Designing a nanobody against the proteasome lid subunit RPN8/RPN11

The target is the proteasome lid subunit RPN8/RPN11 from Actinomadura, possibly a single domain of it.

Target sequence: MLTIERAIVDKIIAHARADHPDEACGIVAGPEGSDRPARFIPMTNAERSPTYHSFDNDEWFRVANEMFDNDEEMIVHYHSHTSTEAYPSRTDLDYLRSSLADPRVHRVIVSTQAPDEVEFRSYLLVDGEPVEEEVQIVESYG

Starting nanobody, numbered sequentially along the chain: EVQLVESGGGVVQPGGSLRLSCVASRIPVRVFTMAWYRQTPGNQRDWLATIYPSGVTNYADSVKGRFTVSRDNAKNTVYLQMNSLRPEDTALYYCRDIDFDYWGQGTLVTVSS

Predicted starting complex, target first:
């Protein structure tokens, strides 16, 4: 189950809508070991980053070091689909099944194909397979 | 320029052990996802083990329980401890940075029967 603040969900959806018809991507960082998405980090989609997330390499290098210095980790990776449902594409599945994807990271896919009804879904690796998980939207973590 | 340099390969008898090292330059191994692969002649490179920035590890079924990936941040080095080696473990072993897709040149392991 992904537990996430409404404010962060709204930011992810706003980014996906703003970039439409281009695909958006980014990270929500949180305290190490917490499983608690806390800091929204939109990223530049570089298309030609085939090994991890289509992130711009210089940006990812900077953000990754910043998260490490702040005792944070990636809690959520998100990206959007602009003409298909919020379900992993074949390319997404190839990466997720590669054993190179961190099994602790929640994989959020947002679909903007229906502009009036944006889909927001989350997947977690279970025994190397991406499985859709429940999303619990909260106003605050307490 | 980022460089990954593997070492520690050699000839070992079945049942023996080796520890491979991968020394990285210009990228801190603690921050990025690092992995080990191996390749036999005429085949593609096979994934063996991954270590994530968090320290979580993941292994291919063929080596789980026999191989251990670890790292030493002070030496900027990733290790692959290989125990209970078998003739089928004979291969060229590579270290890879997953985040930027850098590869080392490999270190040869031969398990002679």
């Amino acid at each position: 189950m992904l537990t996430i603040e409404r404010a962060i969900v709204d930011k992810i959806i706003a980014h996906a809508r703003a970039d439409h018809p281009d695909e958006a991507c980014g990270i929500v960082a949180g305290p190490e070991g917490s499983d608690r998405p806390a800091r929204f980090i939109p990223m530049t989609n570089a298309e030609r980053s085939p090994t991890y997330h289509s992130f711009d390499n210089d940006e990812w290098f900077r953000v990754a070091n910043e998260m490490f210095d702040n005792d944070e980790e990636m809690i959520v990776h998100y990206h959007s689909h602009t003409s298909t449902e919020a379900y992993p594409s074949r390319t997404d599945l190839d990466y997720l099944r590669s054993s190179l994807a961190d099994p602790r990271v929640h994989r959020v896919i947002v679909s903007t194909q229906a502009p009036d009804e944006v889909e927001f879904r989350s997947y977690l690796l279970v025994d190397g397979e991406p499985v859709e998980e429940e999303v619990q939207i909260v106003e605050s973590y307490g | 320029e980022v460089q990954l340099v593997e070492s520690g390969g050699g000839v070992v008898q079945p049942g023996g052990s080796l520890r491979l090292s991968c020394v990285a330059s210009r990228i801190p191994v603690r921050v990025f996802t690092m992995a080990w692969y191996r390749q036999t002649p005429g085949n593609q490179r096979d994934w063996l083990a991954t270590i994530y920035p968090s320290g979580v590890t993941n292994y291919a079924d063929s080596v789980k329980g026999r191989f251990t990936v670890s790292r030493d941040n002070a030496k900027n080095t990733v290790y692959l401890q290989m125990n209970s080696l078998r003739p089928e473990d004979t291969a060229l072993y590579y270290c890879r940075d997953i985040d930027f897709d850098y590869w080392g040149q490999g270190t040869l392991v031969t398990v002679s029967s």

All structures and binding outcomes described here come from computer prediction, and none has been measured.

Design 1. The binder replacements D99→E/D101→E, both in CDR3, give a large predicted loss against the starting design. Each keeps the negative charge and adds one methylene. Binder residue 99 still hydrogen-bonds to target W60, and residue 101 has no stable contact in either form. Elsewhere, binder T50 loses its hydrogen bond to the backbone of target S99, which suggests that the longer side chains disturb the fit beyond their own positions.

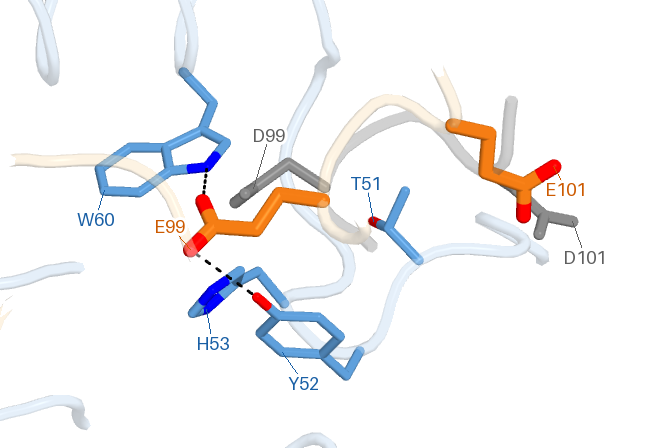
D99→E/D101→E near target T51, Y52, H53 and W60, with old side chains in gray, new ones in orange and target residues in blue. Here and below, any dashes link polar atoms that lie close in one sampled model; the description keeps to bonds found in a majority of the models.

Design 2. With I98→V/D99→E, the binder ranks worse than the starting design. The smaller valine still lies against target L100, but E99 only grazes target W60, where aspartate made a hydrogen bond. Either the missing bond or the reduced hydrophobic bulk could be responsible.

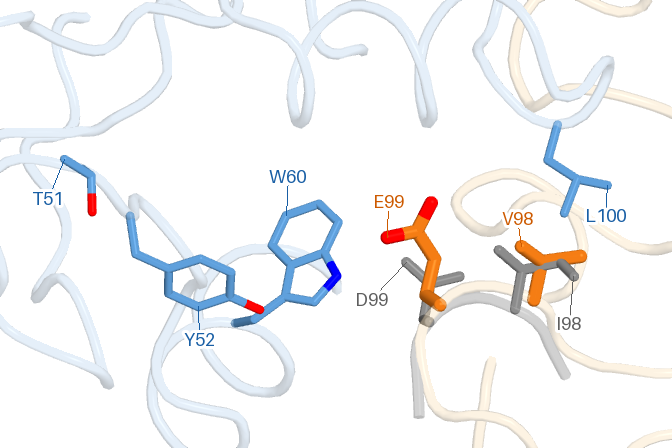
I98→V/D99→E, shown with target T51, Y52, W60 and L100.

Design 3. I27→T/F32→V/Y52→R is expected to hurt greatly. In the starting binder, I27 rests against target F61 and F32 against target A64. Binder Y52, in CDR2, lies along the target loop from L100 to P103 and hydrogen-bonds to the backbone of target S99 and A101. The variant cannot be placed reliably, perhaps because it gives up two aromatic rings and a hydrophobic side chain at once.

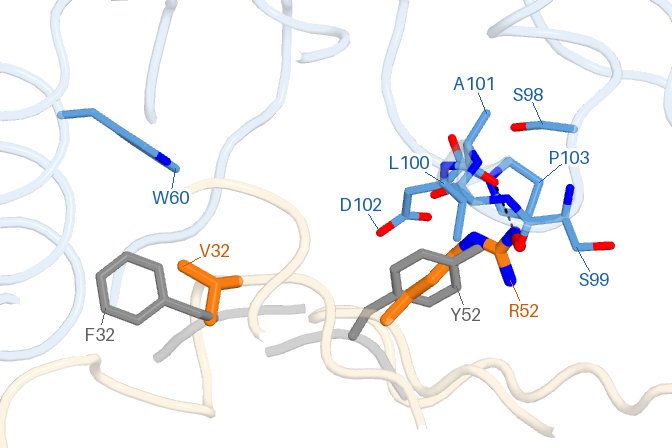
Y52→R and F32→V, with target W60 and the stretch from S98 to P103.

Design 4. Predicted affinity is much lower after S54→K/N58→H/D99→G, and the model finds no dependable binding position. Binder S54 had only brushed target E73, D102 and R104, and binder N58 had brushed target S99. Glycine at 99 removes the side chain that bonded to target W60 and may loosen CDR3, though the three effects cannot be separated.

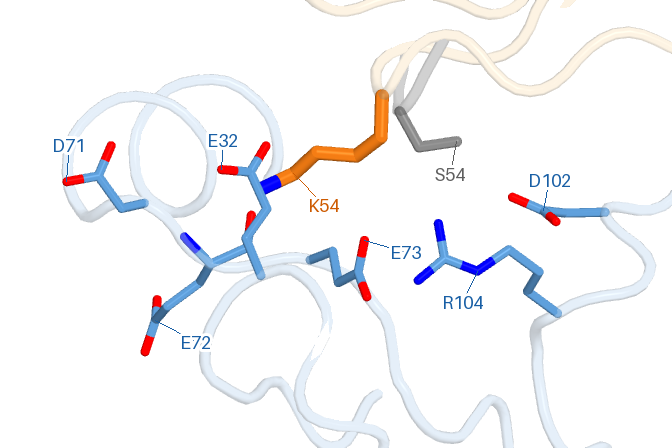
S54→K, with the variant overlaid on the earlier design's pose, near target E32, D71, E72, E73, D102 and R104.

Design 5. The pair S54→I/R96→N is far inferior by the score. Both original residues sit at the margin of the interface, with binder R96 just reaching target L100. Such light contacts do not explain why the placement becomes uncertain. R96, at the base of CDR3, might help to support that loop.

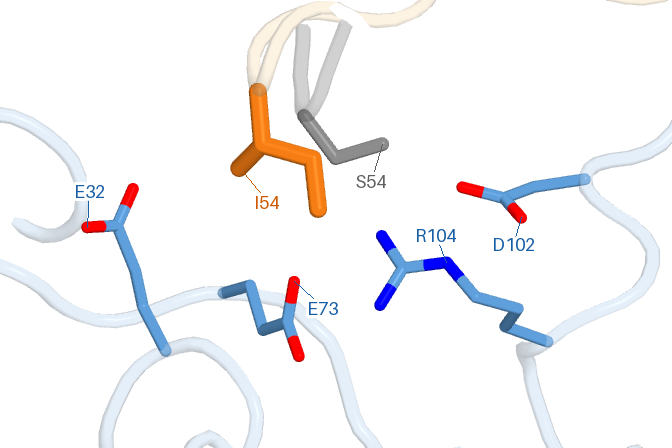
S54→I beside target E32, E73, D102 and R104.

Design 6. R30→A/A35→Y/R96→I ranks far worse, again without a trustworthy model of the complex. Binder R30, in CDR1, had leaned on target F68, while binder A35 had no lasting contact. A bulky tyrosine at 35 could crowd the nanobody's own structure, and R96 is removed here too, but no single replacement can be blamed.

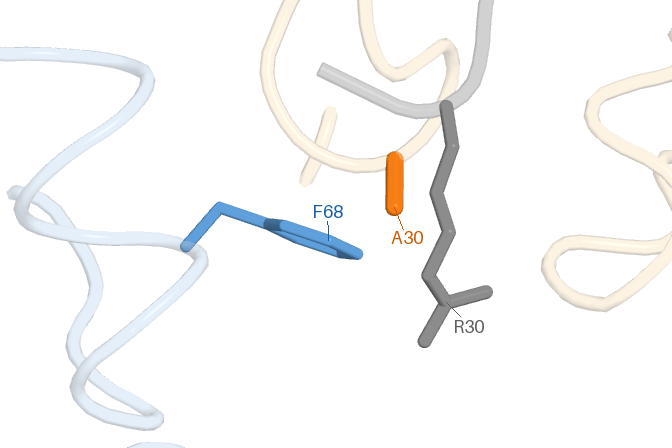
R30→A next to target F68.

Design 7. R30→G/V56→I brings a predicted gain over the starting design. Glycine keeps only a faint contact with target F68, the larger I56 meets target R104 as valine did, and binder P28 newly settles against target F61. Dropping the long arginine may let CDR1 sit differently on the target helix, or isoleucine may offer more nonpolar surface. Both replacements are carried forward in what is now the best design so far.

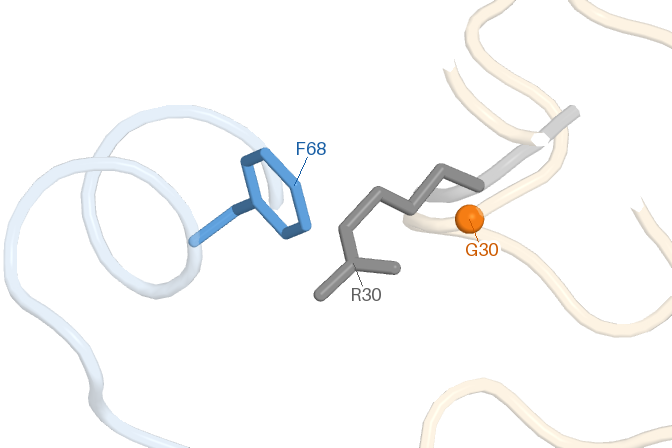
R30→G, shown with target F68.

Design 8. A large predicted loss follows P28→V/D99→E/F100→R, and the binder's position becomes unclear. Binder P28 had contacted target F61, and binder D99 had bonded to target W60. Binder F100 had nestled against target N57, W60 and F61. That largely aromatic patch seems a poor place for a charged arginine, although the other two replacements may contribute.

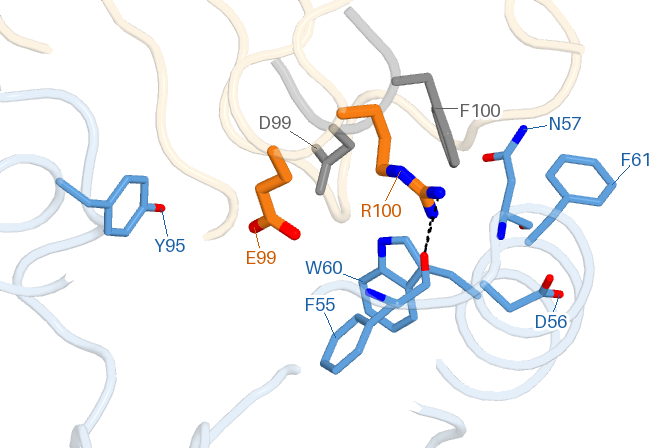
F100→R and D99→E among target F55, D56, N57, W60, F61 and Y95.

Design 9. The single replacement Y52→F is expected to help. The binder's ring keeps its contacts with target L100, A101, D102 and P103, but its hydrogen bonds to the backbone of target S99 and A101 disappear. Binder N58 now bonds to the backbone of target S99. The ring therefore appears to be the useful part, and the hydroxyl's bonds may not have repaid the cost of taking it out of water. F52 joins the best design so far.

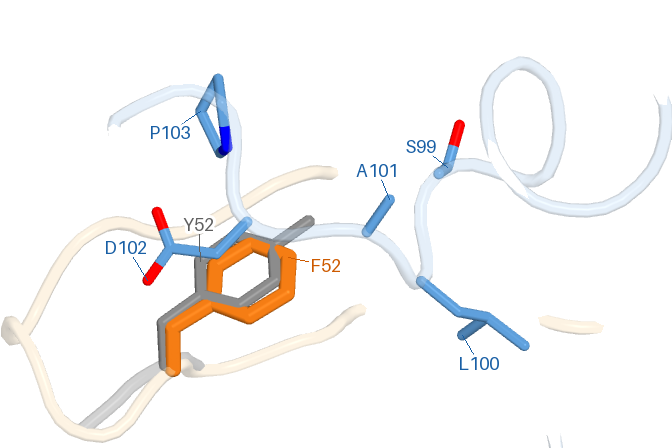
Y52→F against target S99, L100, A101, D102 and P103.

Design 10. G30→R/I56→V/I98→L, which restores two starting residues, ranks far worse than design 9. Binder R30 contacts target F68, forms a salt bridge with target E32 and bonds to the backbone of target E72. Binder V56 and L98 keep their predecessors' partners, and binder I27, P28 and S54 pick up contacts. However, binder F32 leaves target F61, and binder T50 and D99 lose hydrogen bonds to target S99 and H53, respectively. New contacts at the edge apparently fail to make up for a disturbed center.

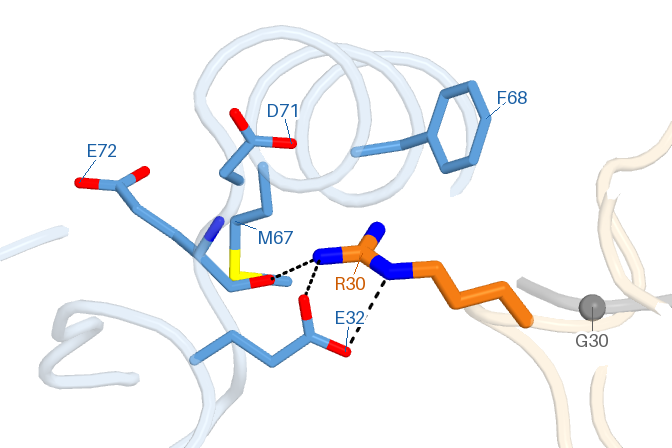
G30→R with target E32, M67, F68, D71 and E72.

Design 11. With F32→Y alone, predicted affinity is much lower. In the best design so far, binder F32 fits against target W60, F61 and A64. Tyrosine keeps W60 and A64 but loses F61, which binder I27 contacts instead. This nonpolar face of the helix probably has no good place for a hydroxyl. At both 32 and 52, phenylalanine thus outranks tyrosine.

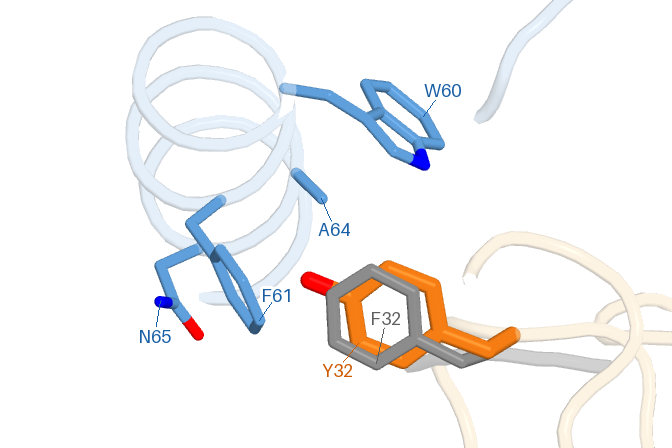
F32→Y beside target W60, F61, A64 and N65.

Design 12. P28→D/G30→L/F32→R is expected to hurt severely, and no convincing complex emerges. Binder P28 and F32 had both met target F61, while G30 had skimmed target F68. Placing two charges against a hydrophobic surface is a plausible cause, in keeping with design 11, but none of these replacements is isolated.

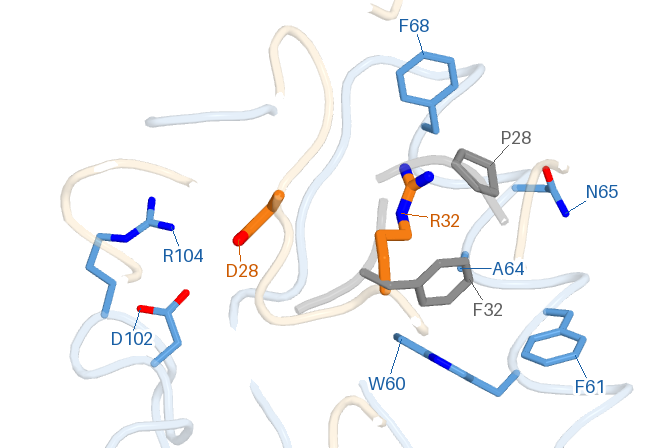
F32→R and P28→D, with target W60, F61, A64, N65, F68, D102 and R104.

Design 13. After P28→A/S54→T the binder ranks about level with design 9, which remains the best design so far. Alanine gives up the proline's contact with target F61, and threonine keeps the hydrogen bond that binder S54 by now makes to target D102. Unless two effects cancel, the proline contact is dispensable and position 54 has room for a methyl group.

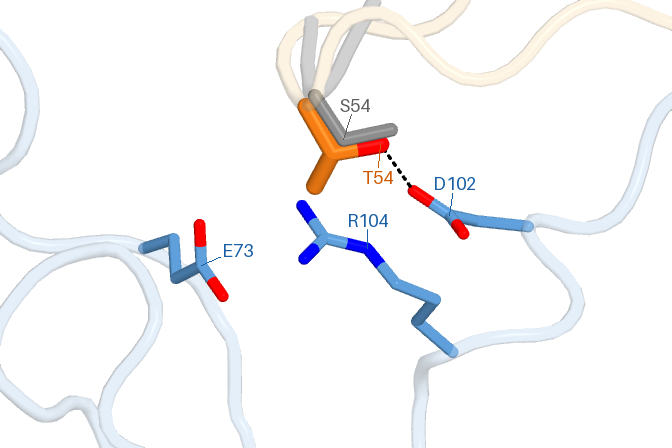
S54→T near target E73, D102 and R104.

Design 14. On its own, D101→E produces a large predicted loss. Binder D101 only brushes target P50 and T51, and glutamate only brushes target Y52, so direct contacts explain little. Binder F32 loses target F61, as in designs 10 and 11, while binder I27 gains it and binder S54 gains target R104. The shorter aspartate may help hold CDR3 in shape, and this replacement could also account for much of the loss in design 1.

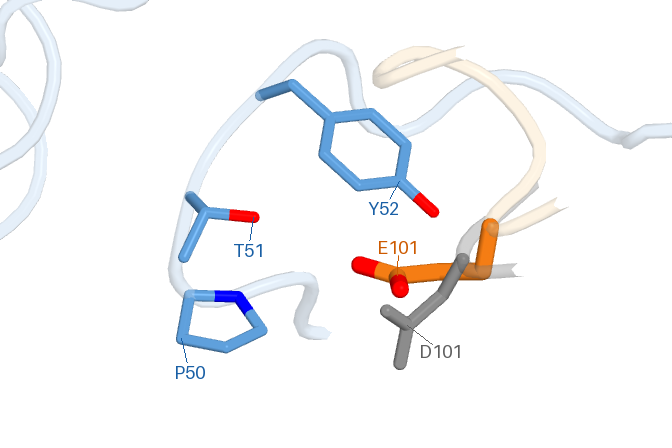
D101→E with target P50, T51 and Y52.

Design 15. P28→R/G30→A/S54→V is superior to design 9 by the score. Binder residue 28 trades target F61 for a hydrogen bond to target N65, contact with F68 and a salt bridge to D69. Arginine suits this end of the helix, since its stem can lie by the aromatic ring while its tip reaches polar partners. Binder A30 meets target F68 more fully than glycine did. Binder V54 exchanges the bond to target D102 for contact with target E73, and binder N58 loses its bond to target S99. All three replacements pass into the best design so far.

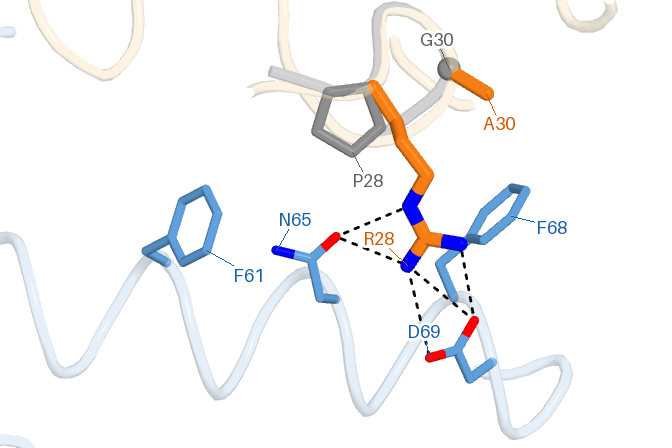
P28→R and G30→A, with target F61, N65, F68 and D69.

Design 16. A30→G leaves predicted affinity essentially unchanged, and A30 is retained. Without the methyl group, the binder's contact with target F68 at this position becomes faint. That contact seems to be worth little, so the gain in design 15 more likely comes from R28, V54 or both.

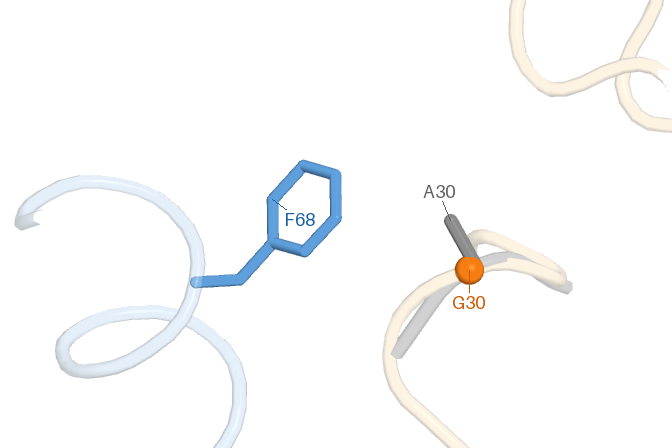
A30→G beside target F68.

Design 17. R28→K/T33→S/F52→V ranks far worse than design 15 and cannot be positioned with confidence. Lysine keeps the charge that binder R28 offered target D69, but has fewer ways to hydrogen-bond. Binder T33 had only grazed target L100. Valine probably cannot cover target L100 through P103 as binder F52 did, though the lost ring is only one of the possible causes.

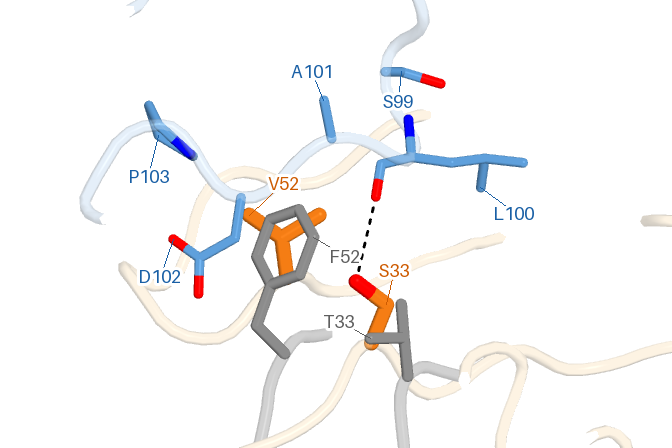
F52→V and T33→S along target S99, L100, A101, D102 and P103.

The best design overall is design 15, which carries P28→R/R30→A/Y52→F/S54→V/V56→I relative to the start. It ranks far better than the starting nanobody, and its interface is predicted with confidence.

Final sequence: EVQLVESGGGVVQPGGSLRLSCVASRIRVAVFTMAWYRQTPGNQRDWLATIFPVGITNYADSVKGRFTVSRDNAKNTVYLQMNSLRPEDTALYYCRDIDFDYWGQGTLVTVSS

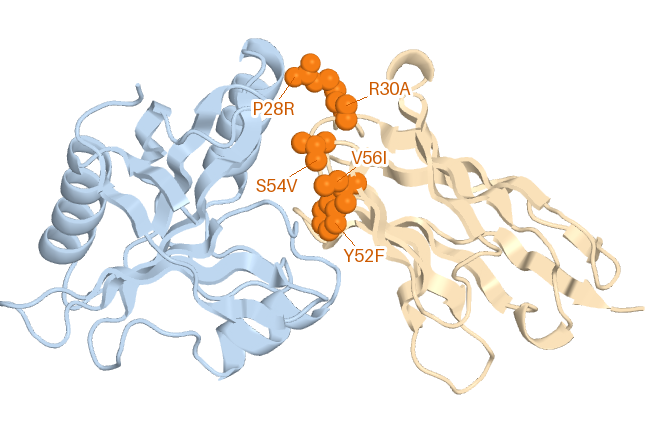
The whole final complex, with the target in pale blue, the binder in pale orange and the side chains that differ from the start as orange spheres.

The predictions favor a binder that covers two neighboring surfaces of this target. The first is the helical face from N57 to D69. Target W60 and F61 are met by phenylalanines at binder 32 and 100, and binder D99 adds hydrogen bonds to target W60 and H53. Farther along, binder V31 covers target A64, N65 and F68, and an arginine at 28 reaches target N65 and D69. At binder 30, alanine and glycine serve about equally.

The second surface is the target loop from S99 to R104. Here the predictions favor phenylalanine at binder 52, flanked by isoleucine at 98 against target L100 and isoleucine at 56 against target R104. Binder W47 and T50 hold target S99 through packing and a hydrogen bond to its backbone. Valine at binder 54 fits beside target E73, although its separate contribution is unknown.

The clearest things to avoid, each a predicted loss when tried alone, are tyrosine in place of phenylalanine at binder 32 or 52 and glutamate at binder 101. Evidence from combined replacements also argues, less firmly, against putting charged or small side chains in place of the rings at 32, 52 and 100, and against altering binder R96, I98 or D99. Above all, the predictions favor keeping the central aromatic contacts intact while adding new ones at the rim.